An arginine on an exposed helix, next to a methionine and a phenylalanine, gave this site its character: a positive charge beside a hydrophobic patch. The target was an ArnR1-like winged helix-turn-helix domain-containing protein from Enterobacteriaceae, and the binder was an antibody Fv. All structures and outcomes here were computed, and none was tested by experiment.

Target sequence: MATCSINPYHGIADESKRDAIVKILALLNEEEQPESALIKHSGAGSRSEHILGELRMFGLIQPSVRDGYFALTDRGAYALNEMK

Starting Fv: VH: QVQLVQSGAEVKKPGSSVKVSCKASGGSFSDYVISWVRQAPGQGLEWMGGIFSKYGAANYAQKFQGRVTITADESTSTAYMELSSLRSEDTAVYYCARAQESDDNALSYFDVWGQGTLVTVSS VL: AIRMTQSPSSVSASVGDRVTITCRASQGISYKLAWYQQKPGRAPKLLISTASTLQSGVPSRFSGGGSGRGFTLTISSLQLEDFATYYCQQYRDGRSTFGQGTKVEIK

Computed backbone of the complex, before any changes:
């Protein structure tokens, strides 16, 4: 059975996108972050918001109880560990 | 009360494209994940893909990757699904549906459905 | 993709019968499963989310159970309005997959 349903980015060929995802997930692995910080530090420029949307759709990040902040999910932590 | 109203039925020739609209009223459209689900005559439900409106981020079922494009226009609170290279097997009712955010899933179960749009593909 | 398999494909039943429909996932999906009812010519209607959470306005004769890979929808005493097709839906992986459906028909 394919493992891509666990990490939707498994084997991703787009290296710049992969690097942006890793940066976002790594920041959140350290602490909750506001969206602006994730955009600023992703290294993806104009692609950053789209990448954030994908991460939310796949359930790798979620809104935190702190308004305007995001937190890493268990699936996000797994994906980060696999991709870095 | 959130409502989803879809564009009317369409008759298309093989090889052409169709674009179905789904206009939302009520609630905050930018926070919606809108999915598209089709149903061929006498068949089951088949998820095609969805879009997180404010991010413009779409994902697709593998079967439709490359043939379907899902977009959203926040200014009109309308989502769109365009299916290209139509075949007779694409004859179906196409539904849009709002996914409810549940736990860590922005794309979850569908609590609001459009009325459906029949697309008939015939020569 | 996560596959969802429903059984039975159809069931013939009488008013008052207890009906159980099962849905199995090809891999673990935790509690991330919903059940829908669909009558001919109508959009599906959400009955149950999160495997067992009954939606507002849905009669209490409907219940859901299970987790992981195996799930059930039970109608404790079938009513005339319950003759319909039922679908399960998984939403664990940021994608969605429906079961193939179970038609509940009048005997």
């Amino acid at each position: 059975m394919a493992t891509c349903s666990i990490n939707p980015y498994h084997g991703i060929a787009d290296e710049s996108k992969r690097d942006a995802i890793v940066k976002i997930l790594a920041l959140l692995n350290e602490e909750e972050q506001p969206e602006s910080a994730l955009i600023k530090h992703s290294g993806a420029g104009s692609r950053s918001e789209h990448i954030l949307g994908e991460l939310r759709m796949f359930g790798l990040i979620q809104p935190s109880v702190r308004d305007g902040y995001f937190a890493l999910t268990d699936r996000g932590a797994y994906a980060l560990n696999e991709m870095k | 009360q959130v409502q989803l109203v879809q564009s009317g039925a369409e008759v298309k020739k093989p090889g052409s494209s169709v674009k179905v609209s789904c206009k939302a009223s009520g609630g905050s459209f930018s926070d919606y994940v809108i999915s598209w689900v089709r149903q061929a005559p006498g068949q089951g439900l088949e998820w095609m893909g969805g879009i997180f409106s404010k991010y413009g981020a779409a994902n697709y079922a593998q079967k439709f990757q490359g043939r379907v494009t899902i977009t959203a226009d926040e200014s009109t609170s309308t989502a769109y699904m365009e299916l290209s290279s139509l075949r007779s097997e694409d004859t179906a009712v196409y539904y849009c549906a709002r996914a409810q955010e549940s736990d860590d899933n922005a794309l979850s179960y569908f609590d609001v459905w459009g009325q459906g749009t029949l697309v008939t593909v015939s020569s | 993709a996560i596959r969802m398999t429903q059984s039975p494909s159809s069931v013939s039943a009488s008013v008052g019968d207890r009906v159980t429909i099962t849905c199995r996932a090809s891999q673990g999906i935790s509690y991330k499963l919903a059940w829908y009812q669909q009558k001919p010519g109508r959009a599906p209607k959400l009955l149950i989310s999160t495997a067992s959470t009954l939606q507002s306005g849905v009669p209490s004769r409907f219940s859901g159970g299970g987790s992981g890979r195996g799930f059930t929808l039970t109608i404790s005493s079938l009513q005339l309005e319950d003759f319909a097709t039922y679908y399960c839906q998984q939403y664990r992986d940021g994608r969605s997959t429906f079961g193939q459906g179970t038609k509940v028909e009048i005997k």

Numbering is sequential along each chain. Antibody residues are marked HC or LC for heavy or light chain, and unmarked residues are the target's. Each variant was made from, and compared with, the best design so far, called the reference.

The first variant combined HC G50D, LC D93Y and LC G94V. HC Gly50 had grazed Met57, LC Asp93 had rested on Ser5, and LC Gly94 had brushed Met57, Phe58 and Arg75. Predicted binding was sharply reduced, and no reliable pose emerged. Side chains at the two glycines may have crowded the hydrophobic patch.

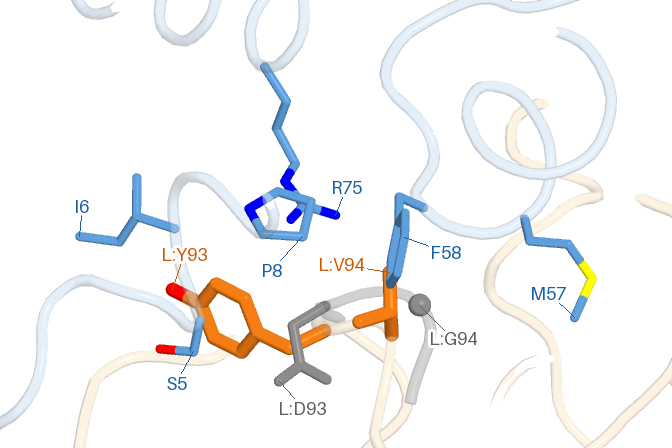
LC G94V and D93Y overlaid on the reference pose near Ser5, Met57, Phe58 and Arg75, with old side chains gray, new ones orange and target residues blue. Here and below, any dashes link polar atoms that lie close in one sampled model; only those that persist from model to model count as bonds in the text.

HC G50N alone changed the CDR-H2 glycine at the edge of Met57. It ranked far lower, with no dependable docking. Both polar side chains tried here had fared badly, suggesting little room or a poor match to methionine.

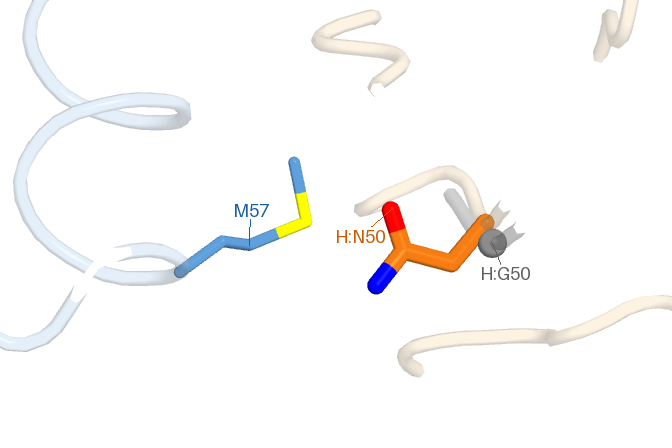
HC G50N beside Met57.

LC Q27Y, D93T and G94Y together replaced a glutamine hydrogen-bonded to Ser5, the aspartate against that serine, and the glycine skimming the patch. Predicted affinity decreased steeply. The complex was too uncertain to assign blame, though LC Gly94 had again been enlarged.

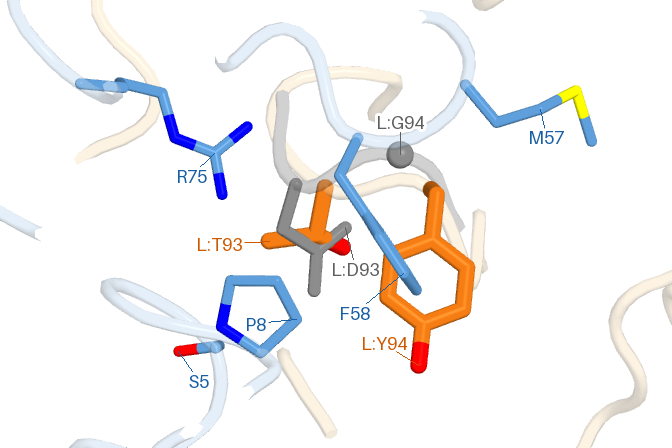
LC G94Y and D93T on the reference pose, near Ser5, Met57, Phe58 and Arg75.

HC A106D altered a CDR-H3 alanine lying against Arg56. The substitution was predicted to be very damaging, leaving no trustworthy pose. An acid near arginine looks attractive, but HC Glu101 already paired with Arg56, and this spot probably suited a small nonpolar group.

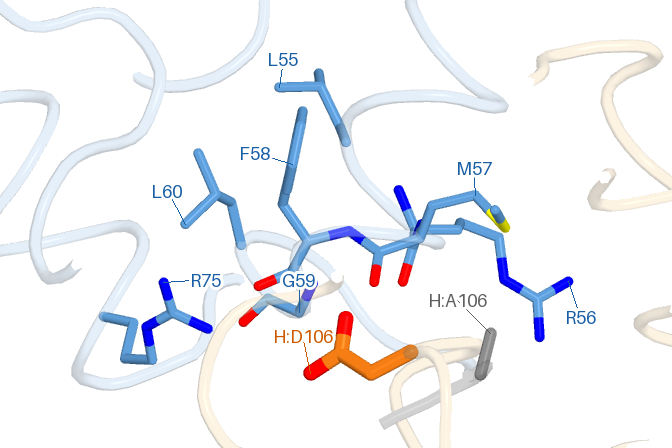
HC A106D on the reference pose, near Arg56 and Met57.

Next, HC N59K replaced an asparagine touching Met57 and Phe58. This variant ranked much lower and could not be placed with confidence. Burying a charge against two hydrophobic side chains would plausibly be costly.

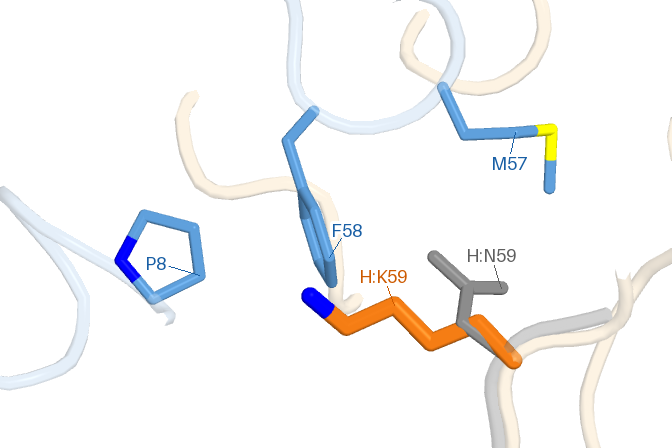
HC N59K on the reference pose, near Met57 and Phe58.

HC A57M and N59Y changed that asparagine again, along with an alanine resting on Gly53 and Glu54. The pair was expected to reduce affinity greatly. No clear pose formed, and either larger side chain could have been responsible.

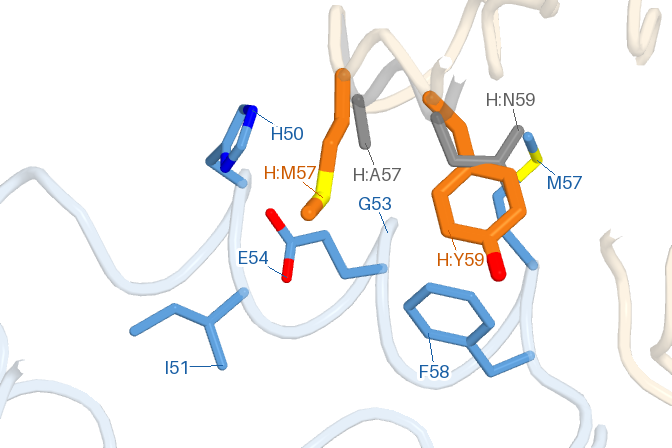
HC A57M and N59Y on the reference pose, near Gly53, Glu54, Met57 and Phe58.

HC A57H came with HC D104H, which replaced an aspartate contacting Gln62 and Thr73. Predicted binding fell a long way, and without a settled pose the effects of the two histidines could not be separated.

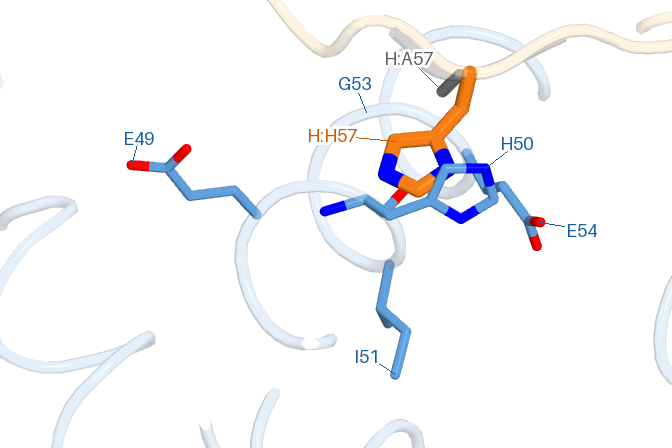
HC A57H on the reference pose, near His50, Gly53 and Glu54.

HC A57F then changed the alanine over Gly53 and Glu54 by itself. Predicted binding was improved, and this became the reference. The ring kept both contacts and reached His50 and Met57. Elsewhere, HC Glu101 gained Pro63, while HC Phe52 lost Met57 and LC Arg95 lost Phe58. Glycine leaves a helix surface open, and a flat hydrophobic ring probably covered it well. Methionine and histidine had been tried only in combination, so their own fit remained unknown.

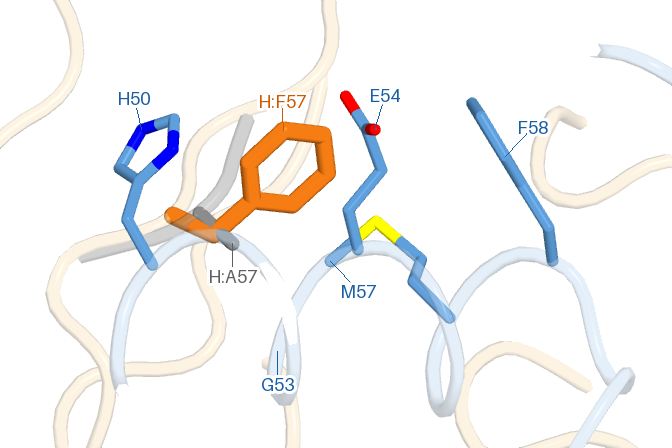
HC A57F with His50, Gly53, Glu54, Met57 and Phe58.

HC F52W and G56D replaced a phenylalanine leaning on Arg56 and a glycine just reaching His50. The variant ranked far below the reference, its pose unresolved. The larger ring or the loss of glycine's flexibility may have distorted CDR-H2.

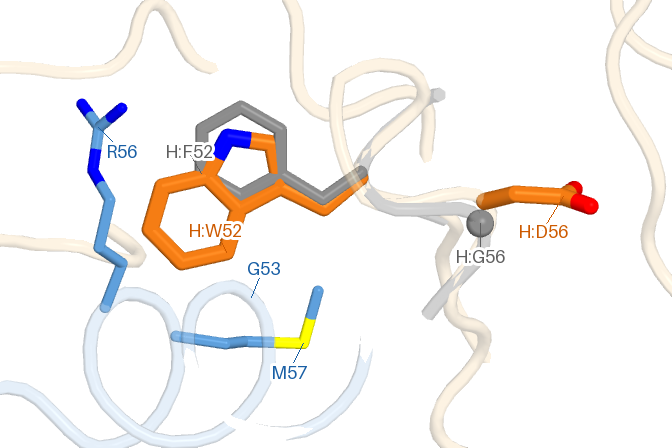
HC F52W and G56D on the reference pose, near Gly53, Arg56 and Met57.

HC Y55L exchanged a tyrosine that hydrogen-bonded to Glu35 and Arg56 and also lay against Glu49, Leu52 and Gly53. Predicted affinity decreased drastically, and no credible complex remained. Leucine offers neither the broad ring nor the hydroxyl, which likely explained the loss.

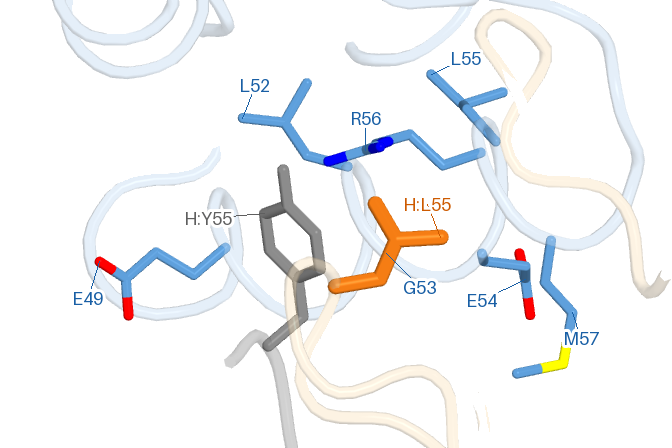
HC Y55L on the reference pose, near Glu49, Leu52, Gly53 and Arg56.

HC L107E was paired with LC R92K. The leucine had touched Met57, while the arginine had hydrogen-bonded to Ser5 and, through a backbone interaction, to Arg75, despite their like charges. The combination was predicted to be highly damaging and gave no firm pose. A carboxylate against Met57 was a plausible culprit, though not an isolated one.

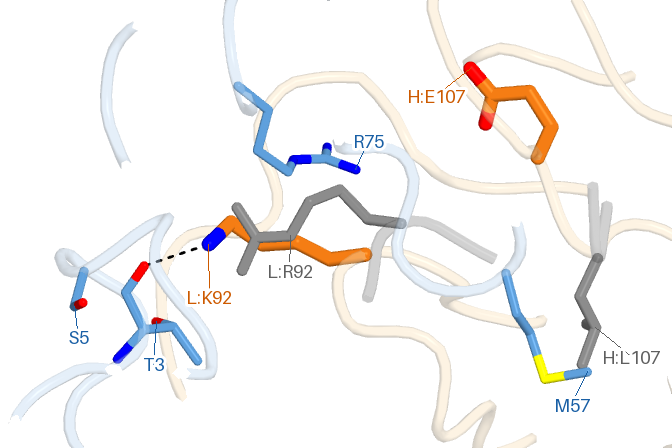
HC L107E and LC R92K with Ser5, Met57 and Arg75.

HC Y55L returned with HC D103N and LC G94R. Besides the tyrosine at Glu35 and Arg56, these replaced an aspartate grazing Gln62 and the glycine skimming Met57 and Phe58. The variant ranked far lower, again without reliable docking. The leucine alone had done as much, so little was learned about its companions.

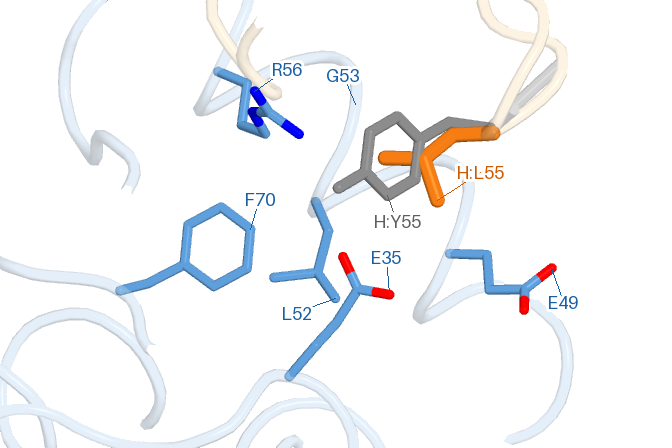
HC Y55L on the reference pose, near Glu35, Leu52 and Arg56.

HC D104G and LC R95L replaced an aspartate now resting on Thr73 and an arginine with no steady target contact. Predicted affinity increased, and both were carried forward. HC Gly104 made a backbone hydrogen bond to Gln62, whereas LC Leu95 stayed clear of the target. HC Phe57 gained Phe58 and LC Asp93 formed a salt bridge with Arg75, while HC Asn59 lost Met57 and LC Arg92 lost its bond to Arg75. Glycine may have let CDR-H3 approach the strand bearing Gln62, but neither substitution was tested alone.

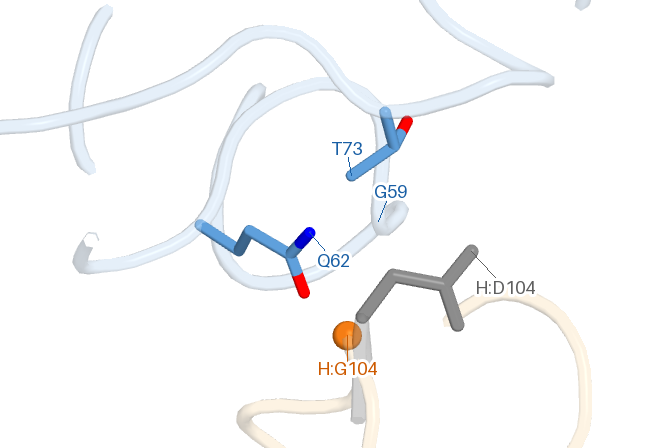
HC D104G with Gly59, Gln62 and Thr73.

HC K54M and F57A removed a lysine salt-bridged to Glu35 and the ring spanning His50, Gly53, Glu54, Met57 and Phe58. Predicted binding was severely reduced, with no convincing pose. Giving up a charge pair and a broad nonpolar contact together was probably too much.

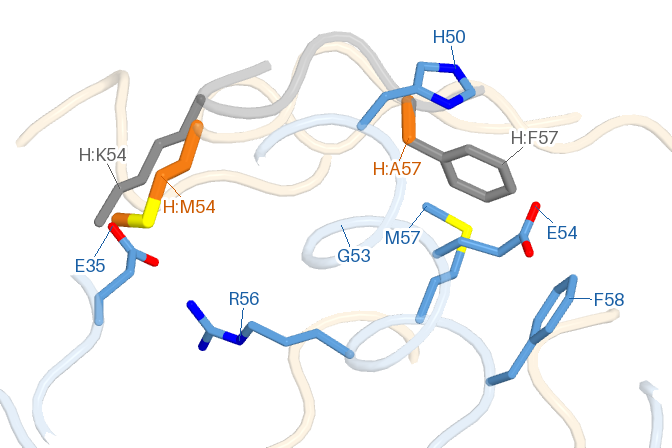
HC F57A and K54M on the reference pose, near Glu35, His50, Gly53 and Met57.

HC F57A was also tried with LC D93P and G94S. In the reference, LC Asp93 paired with Arg75, and LC Gly94 shared a main-chain hydrogen bond with Met57. This variant ranked much lower. The alanine reached only His50 and Gly53, the proline touched Gly59, and the serine met Phe58 without the main-chain bond. HC Phe52 regained Met57 as HC Leu107 lost it. The smaller footprint and the missing polar bonds could each have contributed.

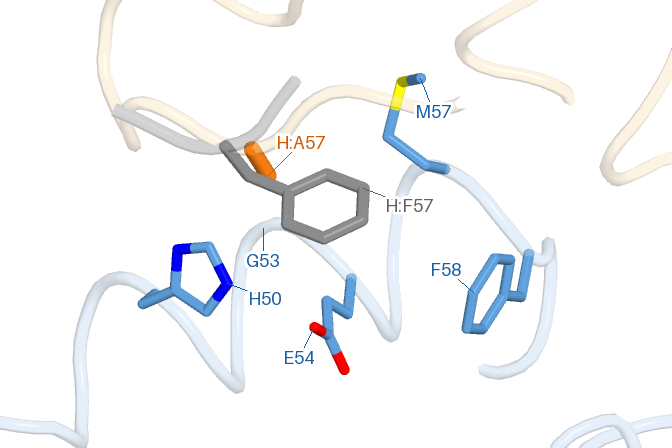
HC F57A with His50, Gly53, Glu54, Met57 and Phe58.

HC K54E and LC Q27R changed the lysine paired with Glu35 and a glutamine now just brushing Thr3. They were expected to reduce affinity heavily, and the pose became uncertain. Turning a salt bridge into two facing acids seemed the likelier cause.

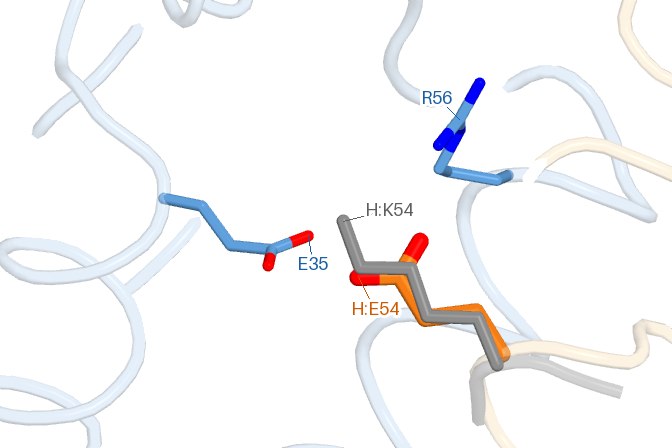
HC K54E on the reference pose, near Glu35 and Arg56.

HC D31N, LC S30D and LC D93P replaced two CDR1 residues lacking steady target contacts and the aspartate paired with Arg75. The set was predicted to be advantageous and became the reference. HC Asn31 hydrogen-bonded to Arg56, LC Asp30 made no lasting contact, and LC Pro93 settled against Phe58, Gly59 and Arg75. These gains apparently outweighed the lost salt bridge and the proximity of LC Arg92 to Arg75. Credit could not be divided, but the proline's earlier poor showing may have reflected its companions.

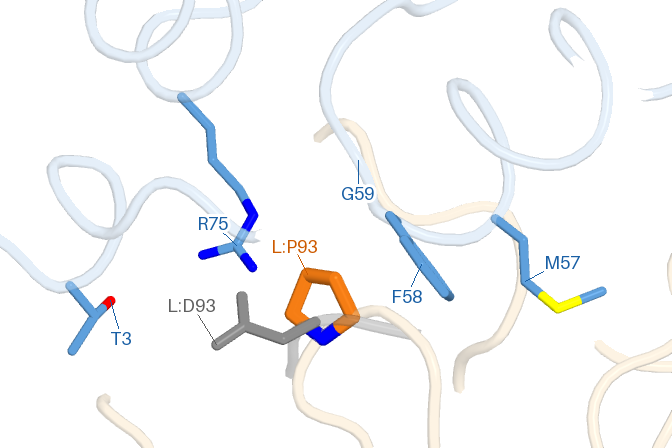
LC D93P with Met57, Phe58, Gly59 and Arg75.

HC Y55F, N59Q and L107I made conservative changes to the tyrosine bonded to Glu35 and Arg56, the asparagine on Phe58, and the leucine on Met57. The variant ranked far lower. The phenylalanine kept Glu49, Leu52 and Gly53 but lost Glu35 and Arg56, and HC Asn31 also let go of Arg56. The glutamine touched Met57 and Phe58, and the isoleucine kept Met57, so the missing hydroxyl was the most likely explanation.

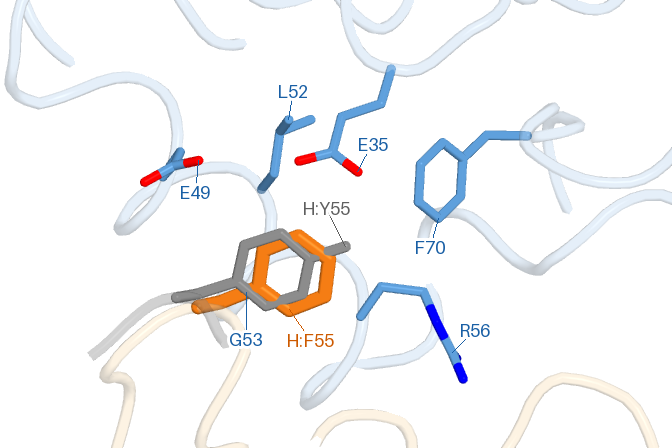
HC Y55F with Glu35, Glu49, Leu52, Gly53 and Arg56.

The best design therefore carried HC D31N, A57F and D104G with LC S30D, D93P and R95L. It ranked far higher than the start, and its predicted interface was confident.

Final Fv: VH: QVQLVQSGAEVKKPGSSVKVSCKASGGSFSNYVISWVRQAPGQGLEWMGGIFSKYGFANYAQKFQGRVTITADESTSTAYMELSSLRSEDTAVYYCARAQESDGNALSYFDVWGQGTLVTVSS VL: AIRMTQSPSSVSASVGDRVTITCRASQGIDYKLAWYQQKPGRAPKLLISTASTLQSGVPSRFSGGGSGRGFTLTISSLQLEDFATYYCQQYRPGLSTFGQGTKVEIK

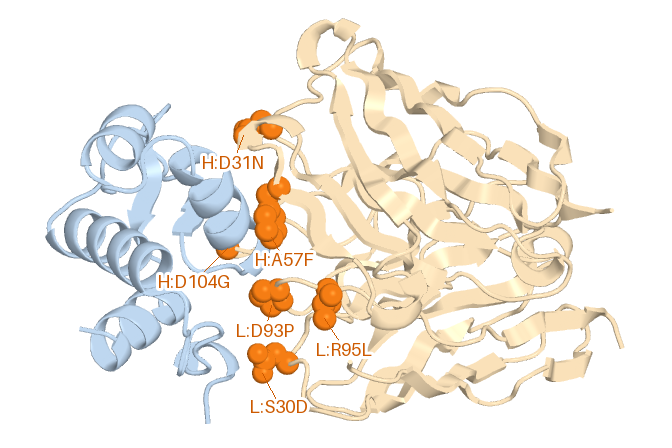
The final complex, with the target pale blue, the binder pale orange and side chains that differ from the start as orange spheres.

For this target, the predictions favored surrounding Arg56 with an acid at HC 101, an amide at HC 31, a phenylalanine at HC 52 and a small alanine at HC 106. Tyrosine at HC 55 linked that arginine to Glu35, which also paired with lysine at HC 54. The helix face from His50 to Phe58 suited an aromatic ring at HC 57, with HC Val33, HC Leu107 and LC Pro93 adding nonpolar cover around Met57 and Phe58. Glycines at HC 104 and LC 94 made backbone hydrogen bonds to Gln62 and Met57. The predictions argued against charges on the hydrophobic patch, an acid facing Glu35, enlarging HC Gly50, HC Ala106 or LC Gly94, and removing the hydroxyl of HC Tyr55 or the ring of HC Phe57, although several of these warnings rested on combined substitutions.